Q: What surface does the nanobody cover on this target, a PepSY domain-containing protein from Hymenobacter?

A: A face of beta strands, their adjoining loops and part of a helix. Structures and outcomes here are all computed, and none has been measured.

Q: Here are the sequences, each numbered sequentially rather than by an antibody scheme.

Target: MSSIPSRQPASTAAAASTEAQARAAVVRFVMQQPNAALYQLDSARVLEVDDHWQILVPRTDWAGRMPNKAAFDVDKQTGAVSPLAVK

Starting nanobody: QVQLQESGGGLVQAGGSLRLSCAVSGSIDSFDVLGWYRQAPGKQREFVASIIGGIYIRYRDSVKGRFTISRDNAKNTVYLQMNSLKPEDTAVYYCNAANLSVGFSTSSERYWGQGTQVTVSS

Is the mutant with G53N and T106D predicted to bind worse than this start?

A: No, better. In CDR2, glycine only grazes the target, whereas N53 packs against target P67 and K69 and hydrogen-bonds to N68 and K69. In CDR3, D106 has no lasting contact, though neighboring backbone gains bonds to target E19 and R23. Either substitution could be responsible, and both enter the working design.

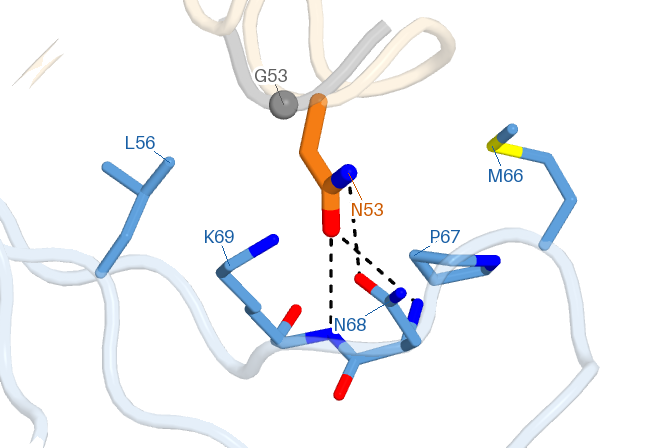
G53N near target P67, N68 and K69, with the old side chain gray, the new orange and target residues blue. These views use one predicted model apiece and draw its polar contacts as dashes; the description keeps to bonds found in a majority of the models.

Q: Is L100M, in CDR3, expected to bind worse than the working design?

A: No, better, so it stays. Methionine keeps leucine's packing on target R45, V46, L47 and L56 and also reaches Q54, while binder S101 pairs backbones with target V46. A longer, flexible side chain probably fits this patch more fully.

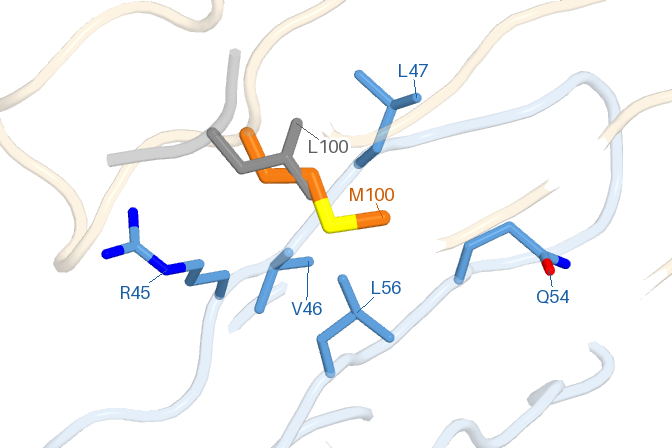
L100M among target R45, V46, L47, Q54 and L56.

Q: Are D32S, V102I and F104I together predicted to be beneficial, detrimental or neutral?

A: Strongly detrimental. In CDR3, I104 keeps target A20 but loses phenylalanine's packing on E19 and R23, while I102 still meets R45. In CDR1, S32 removes a negative charge near target R45. The blame cannot be apportioned.

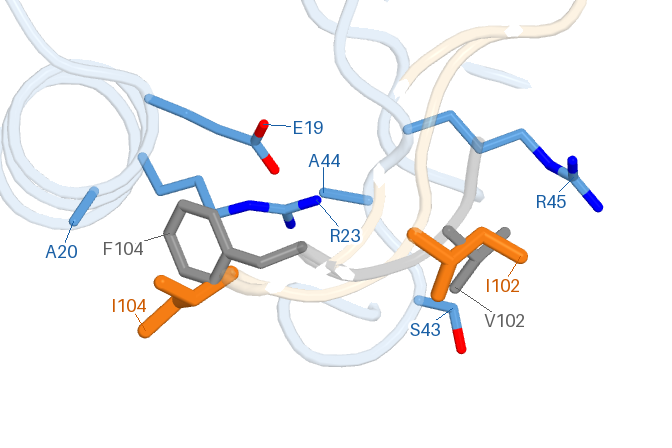
F104I and V102I near target E19, A20, R23 and R45.

Q: With Y56F, R58N and R110K, is predicted binding stronger or weaker?

A: Much weaker, with no reliable placement of the nanobody. The mutant alters three polar contacts: Y56's hydrogen bond to the target K69 backbone, R58's salt bridge to target D73, and R110's bond to the target E48 backbone. Any could matter.

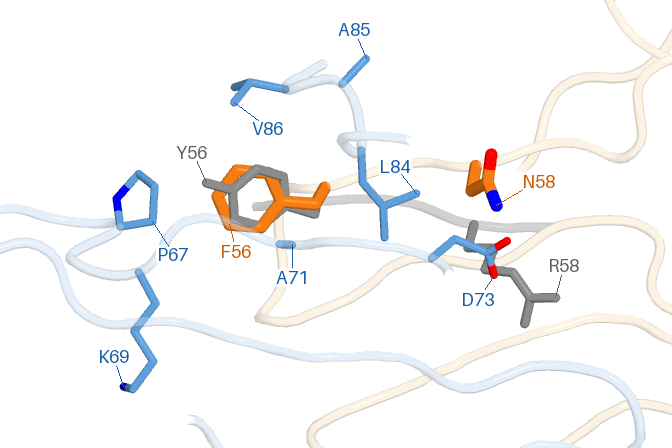
Y56F and R58N near target K69, D73 and L84.

Q: Does N53A model as a better, worse or equivalent binder?

A: Equivalent, and N53 stays. Alanine still packs on target L56 but gives up the hydrogen bonds to N68 and K69, so these apparently add little net benefit.

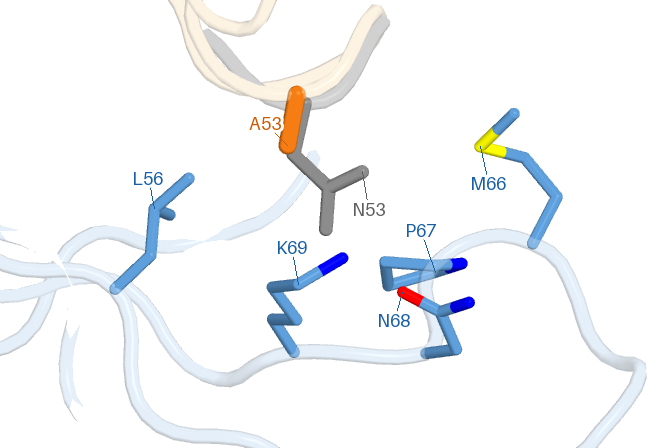
N53A beside target L56, N68 and K69.

Q: Is V102P predicted to bind worse?

A: No, better, and it is carried forward. Valine packs on target R45, while proline only brushes R23, A44 and R45, and binder F104 loses its helix contacts. Binder M100 gains a backbone bond to target R45. Proline may help by restricting CDR3's shape.

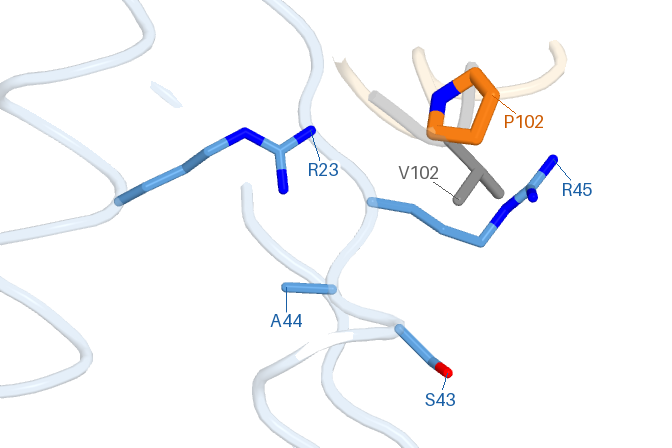
V102P near target R23, A44 and R45.

Q: Is R110K alone expected to fall below the working design?

A: Yes, far below. This CDR3 arginine lies against target L47 and hydrogen-bonds to the E48 backbone, whereas lysine here hardly reaches L47. The charge is unchanged, so arginine's reach and flat guanidinium group probably matter.

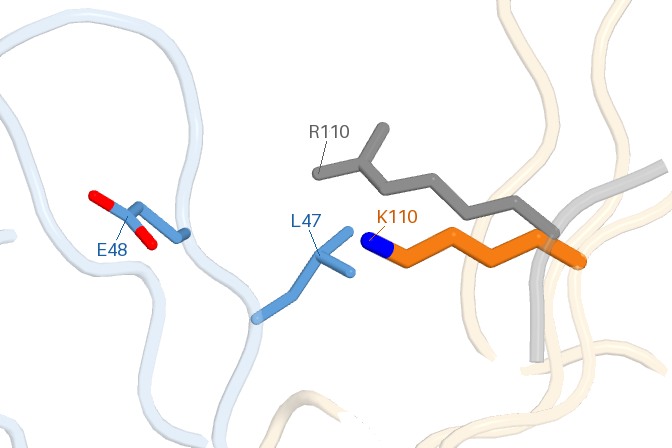
R110K beside target L47 and E48.

Q: Which predicted label fits S101W: beneficial, detrimental or neutral?

A: Strongly detrimental. Serine hydrogen-bonds to target E19 and, through its backbone, to R23 and V46. Tryptophan holds no stable contact, and is probably too bulky for this junction of helix and strand.

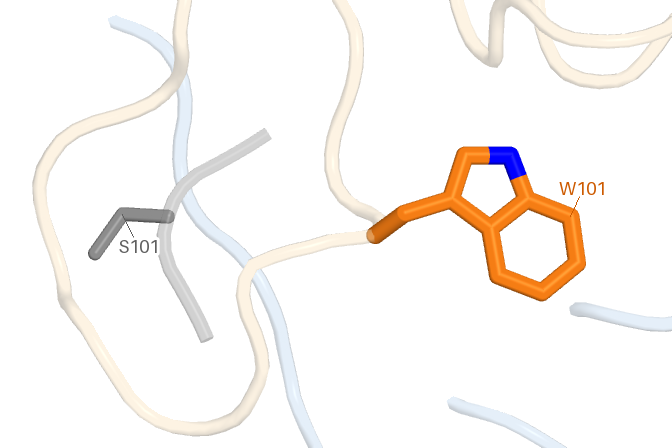
S101W, with the old binder laid onto the new pose.

Q: Do D32Y, N99I and M100A give stronger or weaker predicted binding?

A: Far weaker, and no dependable pose emerges. D32Y removes a salt bridge to target R45, and M100A cuts back a broadly packed side chain, while N99 in CDR3 scarcely meets the target. The first two are plausible causes, but neither is isolated.

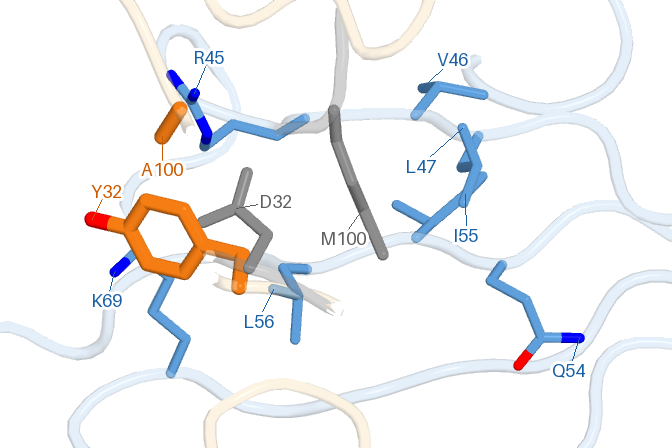
M100A and D32Y near target R45, L47 and L56, with the mutant laid onto the earlier design's pose.

Q: How do N53L, R58H and N99L model together: better, worse or equivalent?

A: Much worse. L53 packs on target L56 and K69 without asparagine's hydrogen bonds. H58 trades the salt bridge to target D73 for a hydrogen bond to Q54, and L99 has no steady contact. Binder S101 also loses target E19. No single cause stands out.

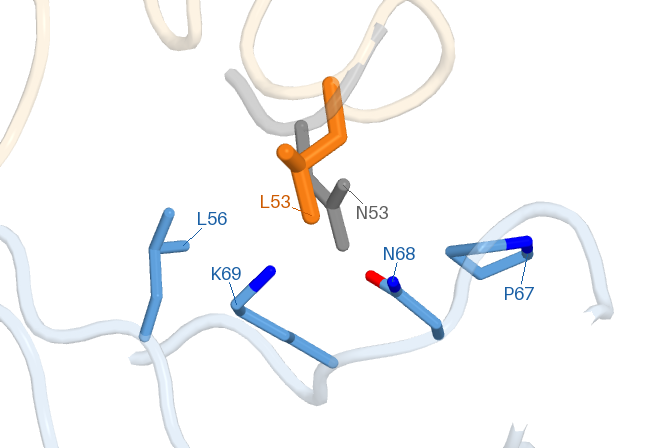
N53L beside target L56, N68 and K69.

Q: Is I55P, in CDR2, predicted to bind worse?

A: Yes, far worse. Proline keeps target P67 and V86 and gains a backbone bond to K87, but loses M66. Binder N53 releases target N68, and binder S101 releases E19 and R23. The rigid ring may distort CDR2 and shift the whole fit.

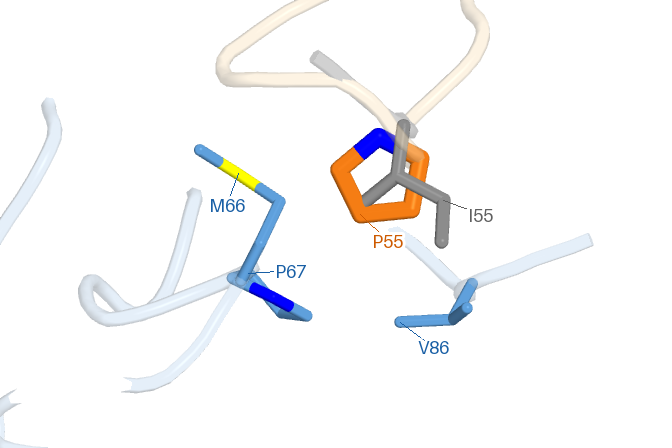
I55P beside target M66, P67 and V86.

Q: Is V33I, in CDR1, expected to bind worse than the working design?

A: Yes, much worse. Isoleucine keeps target L47 and adds Q54, yet binder Y56 loses target A70 and binder S101 loses E19 and R23. The extra carbon may crowd a snug site.

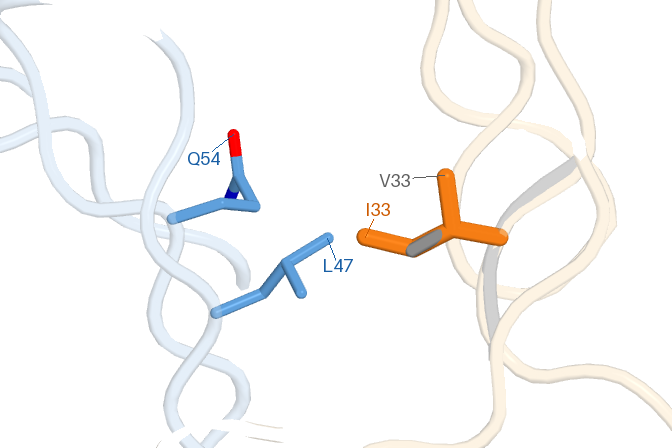
V33I beside target L47 and Q54.

Q: Are I55V, R58K and F104I predicted to be beneficial, detrimental or neutral?

A: Beneficial, and all are kept. V55 retains isoleucine's contacts with target M66, P67 and V86. I104 packs on target A20 and R23, where phenylalanine had lost its hold. K58 gives up the bridge to target D73, which therefore seems dispensable. The helix packing may help, but F104I also appears in an earlier, much poorer mutant, so credit is uncertain.

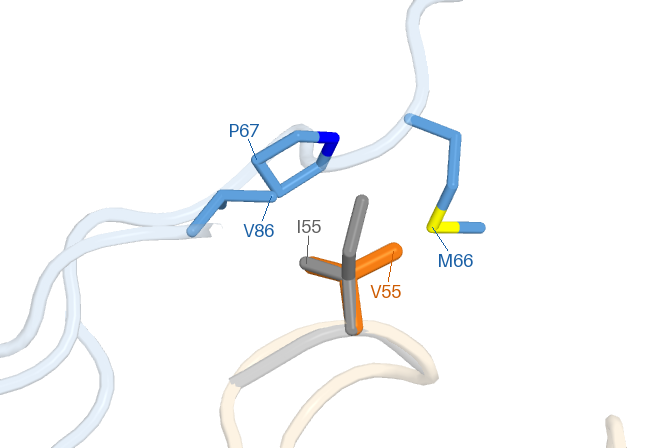
I55V beside target M66, P67 and V86.

Q: With Y56F, G103W and R110K, is computed binding stronger or weaker?

A: Much weaker, although W103 in CDR3 adds packing on target R23, A44, V46 and I55. F56 keeps most of tyrosine's packing but loses the bond to target K69, and binder D32 loses packing on target R45 and L56. R110K is suspect from its earlier result, though lysine keeps arginine's contacts this time.

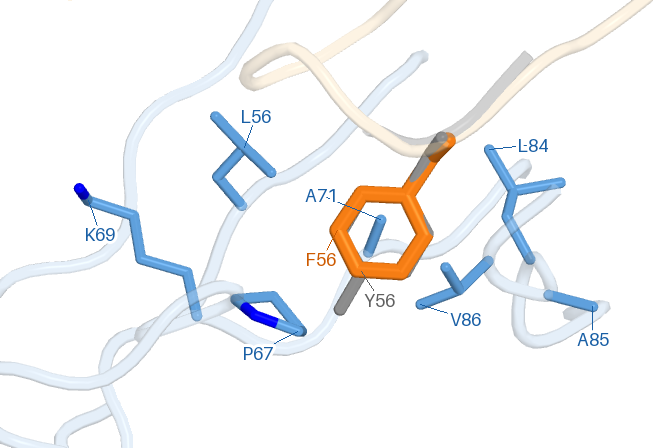
Y56F among target P67, K69, A71 and V86.

Q: Do N53E and S101Q make a better, worse or equivalent predicted binder?

A: Far worse. E53 replaces asparagine's hydrogen bonds with a salt bridge to target K69, while Q101 loses serine's bonds to target E19, R23 and V46. Given the tryptophan result, enlarging position 101 is the likelier problem.

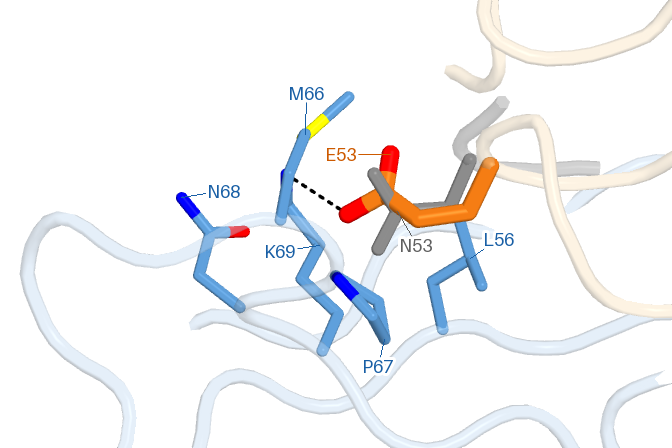
N53E near target P67, N68 and K69.

Q: Is P102W predicted to bind worse?

A: Yes, worse. Tryptophan packs on target S43 and R45 more than proline does, but binder M100, S101 and I104 each lose a contact. This fits the idea that position 102 mainly shapes the loop.

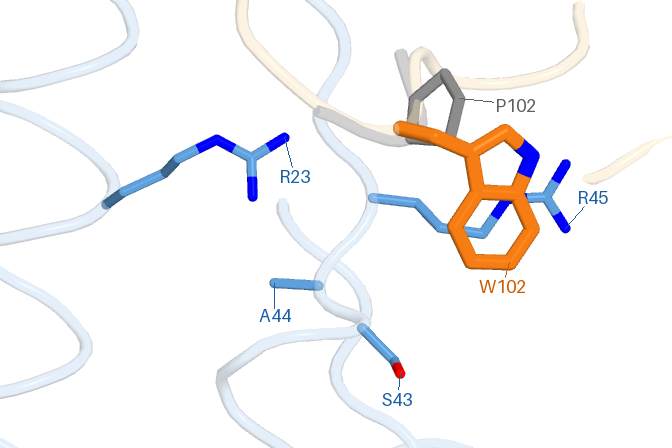
P102W beside target S43 and R45.

Q: Is S50N, in CDR2, expected to be worse than the working design?

A: No, they are comparable, and serine stays. Asparagine hydrogen-bonds to target Q54, which serine only skims. That bond may merely replace bonds to water.

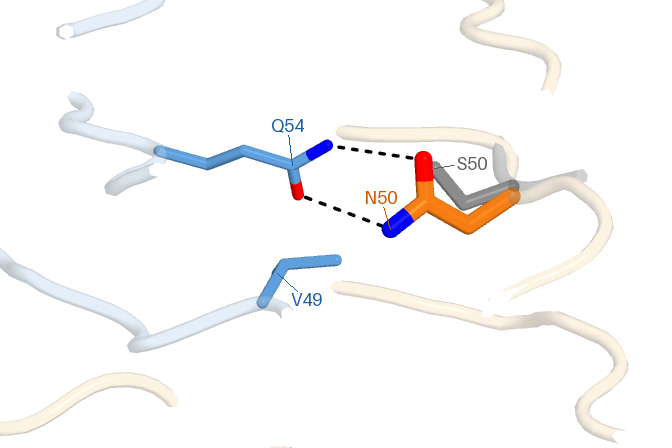
S50N near target V49 and Q54.

Q: Is S108R, in CDR3, predicted to be beneficial, detrimental or neutral?

A: Strongly detrimental. Serine lightly touches target V46 and L47, and arginine finds no lasting partner. Binder D32, M100 and S101 also lose contacts, so its bulk or charge may unsettle the loops.

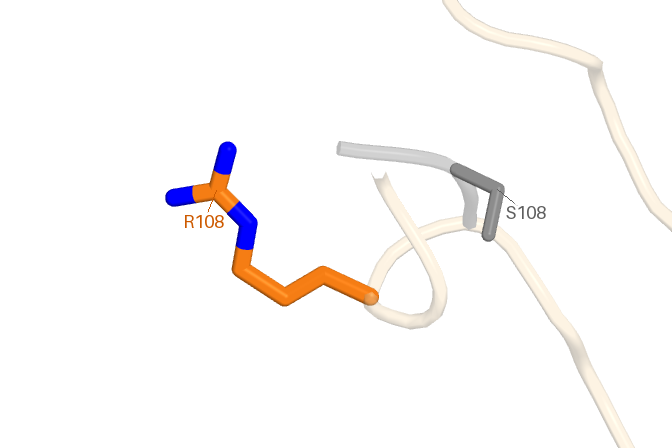
S108R, with the old binder laid onto the new pose.

Q: Which design comes out best overall?

A: The one with G53N, I55V, R58K, L100M, V102P, F104I and T106D. It is predicted to bind far better than the start, with a confidently modelled interface.

Final nanobody: QVQLQESGGGLVQAGGSLRLSCAVSGSIDSFDVLGWYRQAPGKQREFVASIINGVYIKYRDSVKGRFTISRDNAKNTVYLQMNSLKPEDTAVYYCNAANMSPGISDSSERYWGQGTQVTVSS

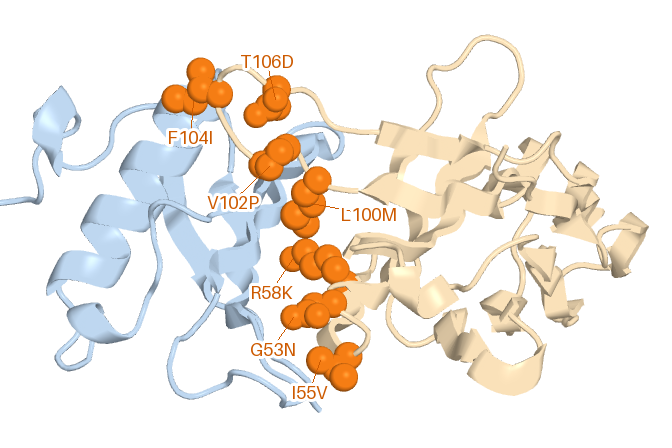
The final complex, with the target pale blue, the binder pale orange and side chains that differ from the start as orange spheres.

Q: What does this target want from a binder?

A: The predictions favor close coverage of the target strands around R45 to L47, Q54 and L56: flexible, hydrophobic methionine at binder position 100, compact valine at 33 and arginine at 110. They favor small, polar serine at 101, linking target E19, R23 and V46, with proline at 102.

On the target's P67 and V86 side, the best model has a branched hydrophobic residue at binder position 55 and tyrosine at 56. It also keeps binder D32 against target R45 and framework F47 against target V49. Single substitutions do not establish the need for Y56, D32 or F47.

The predictions disfavor bulk at binder positions 33, 101, 102 and 108, proline at 55 and lysine at 110. Side-chain hydrogen bonds at 50 and 53 make little computed difference, and added contacts are a poor trade when CDR3 loses its fit.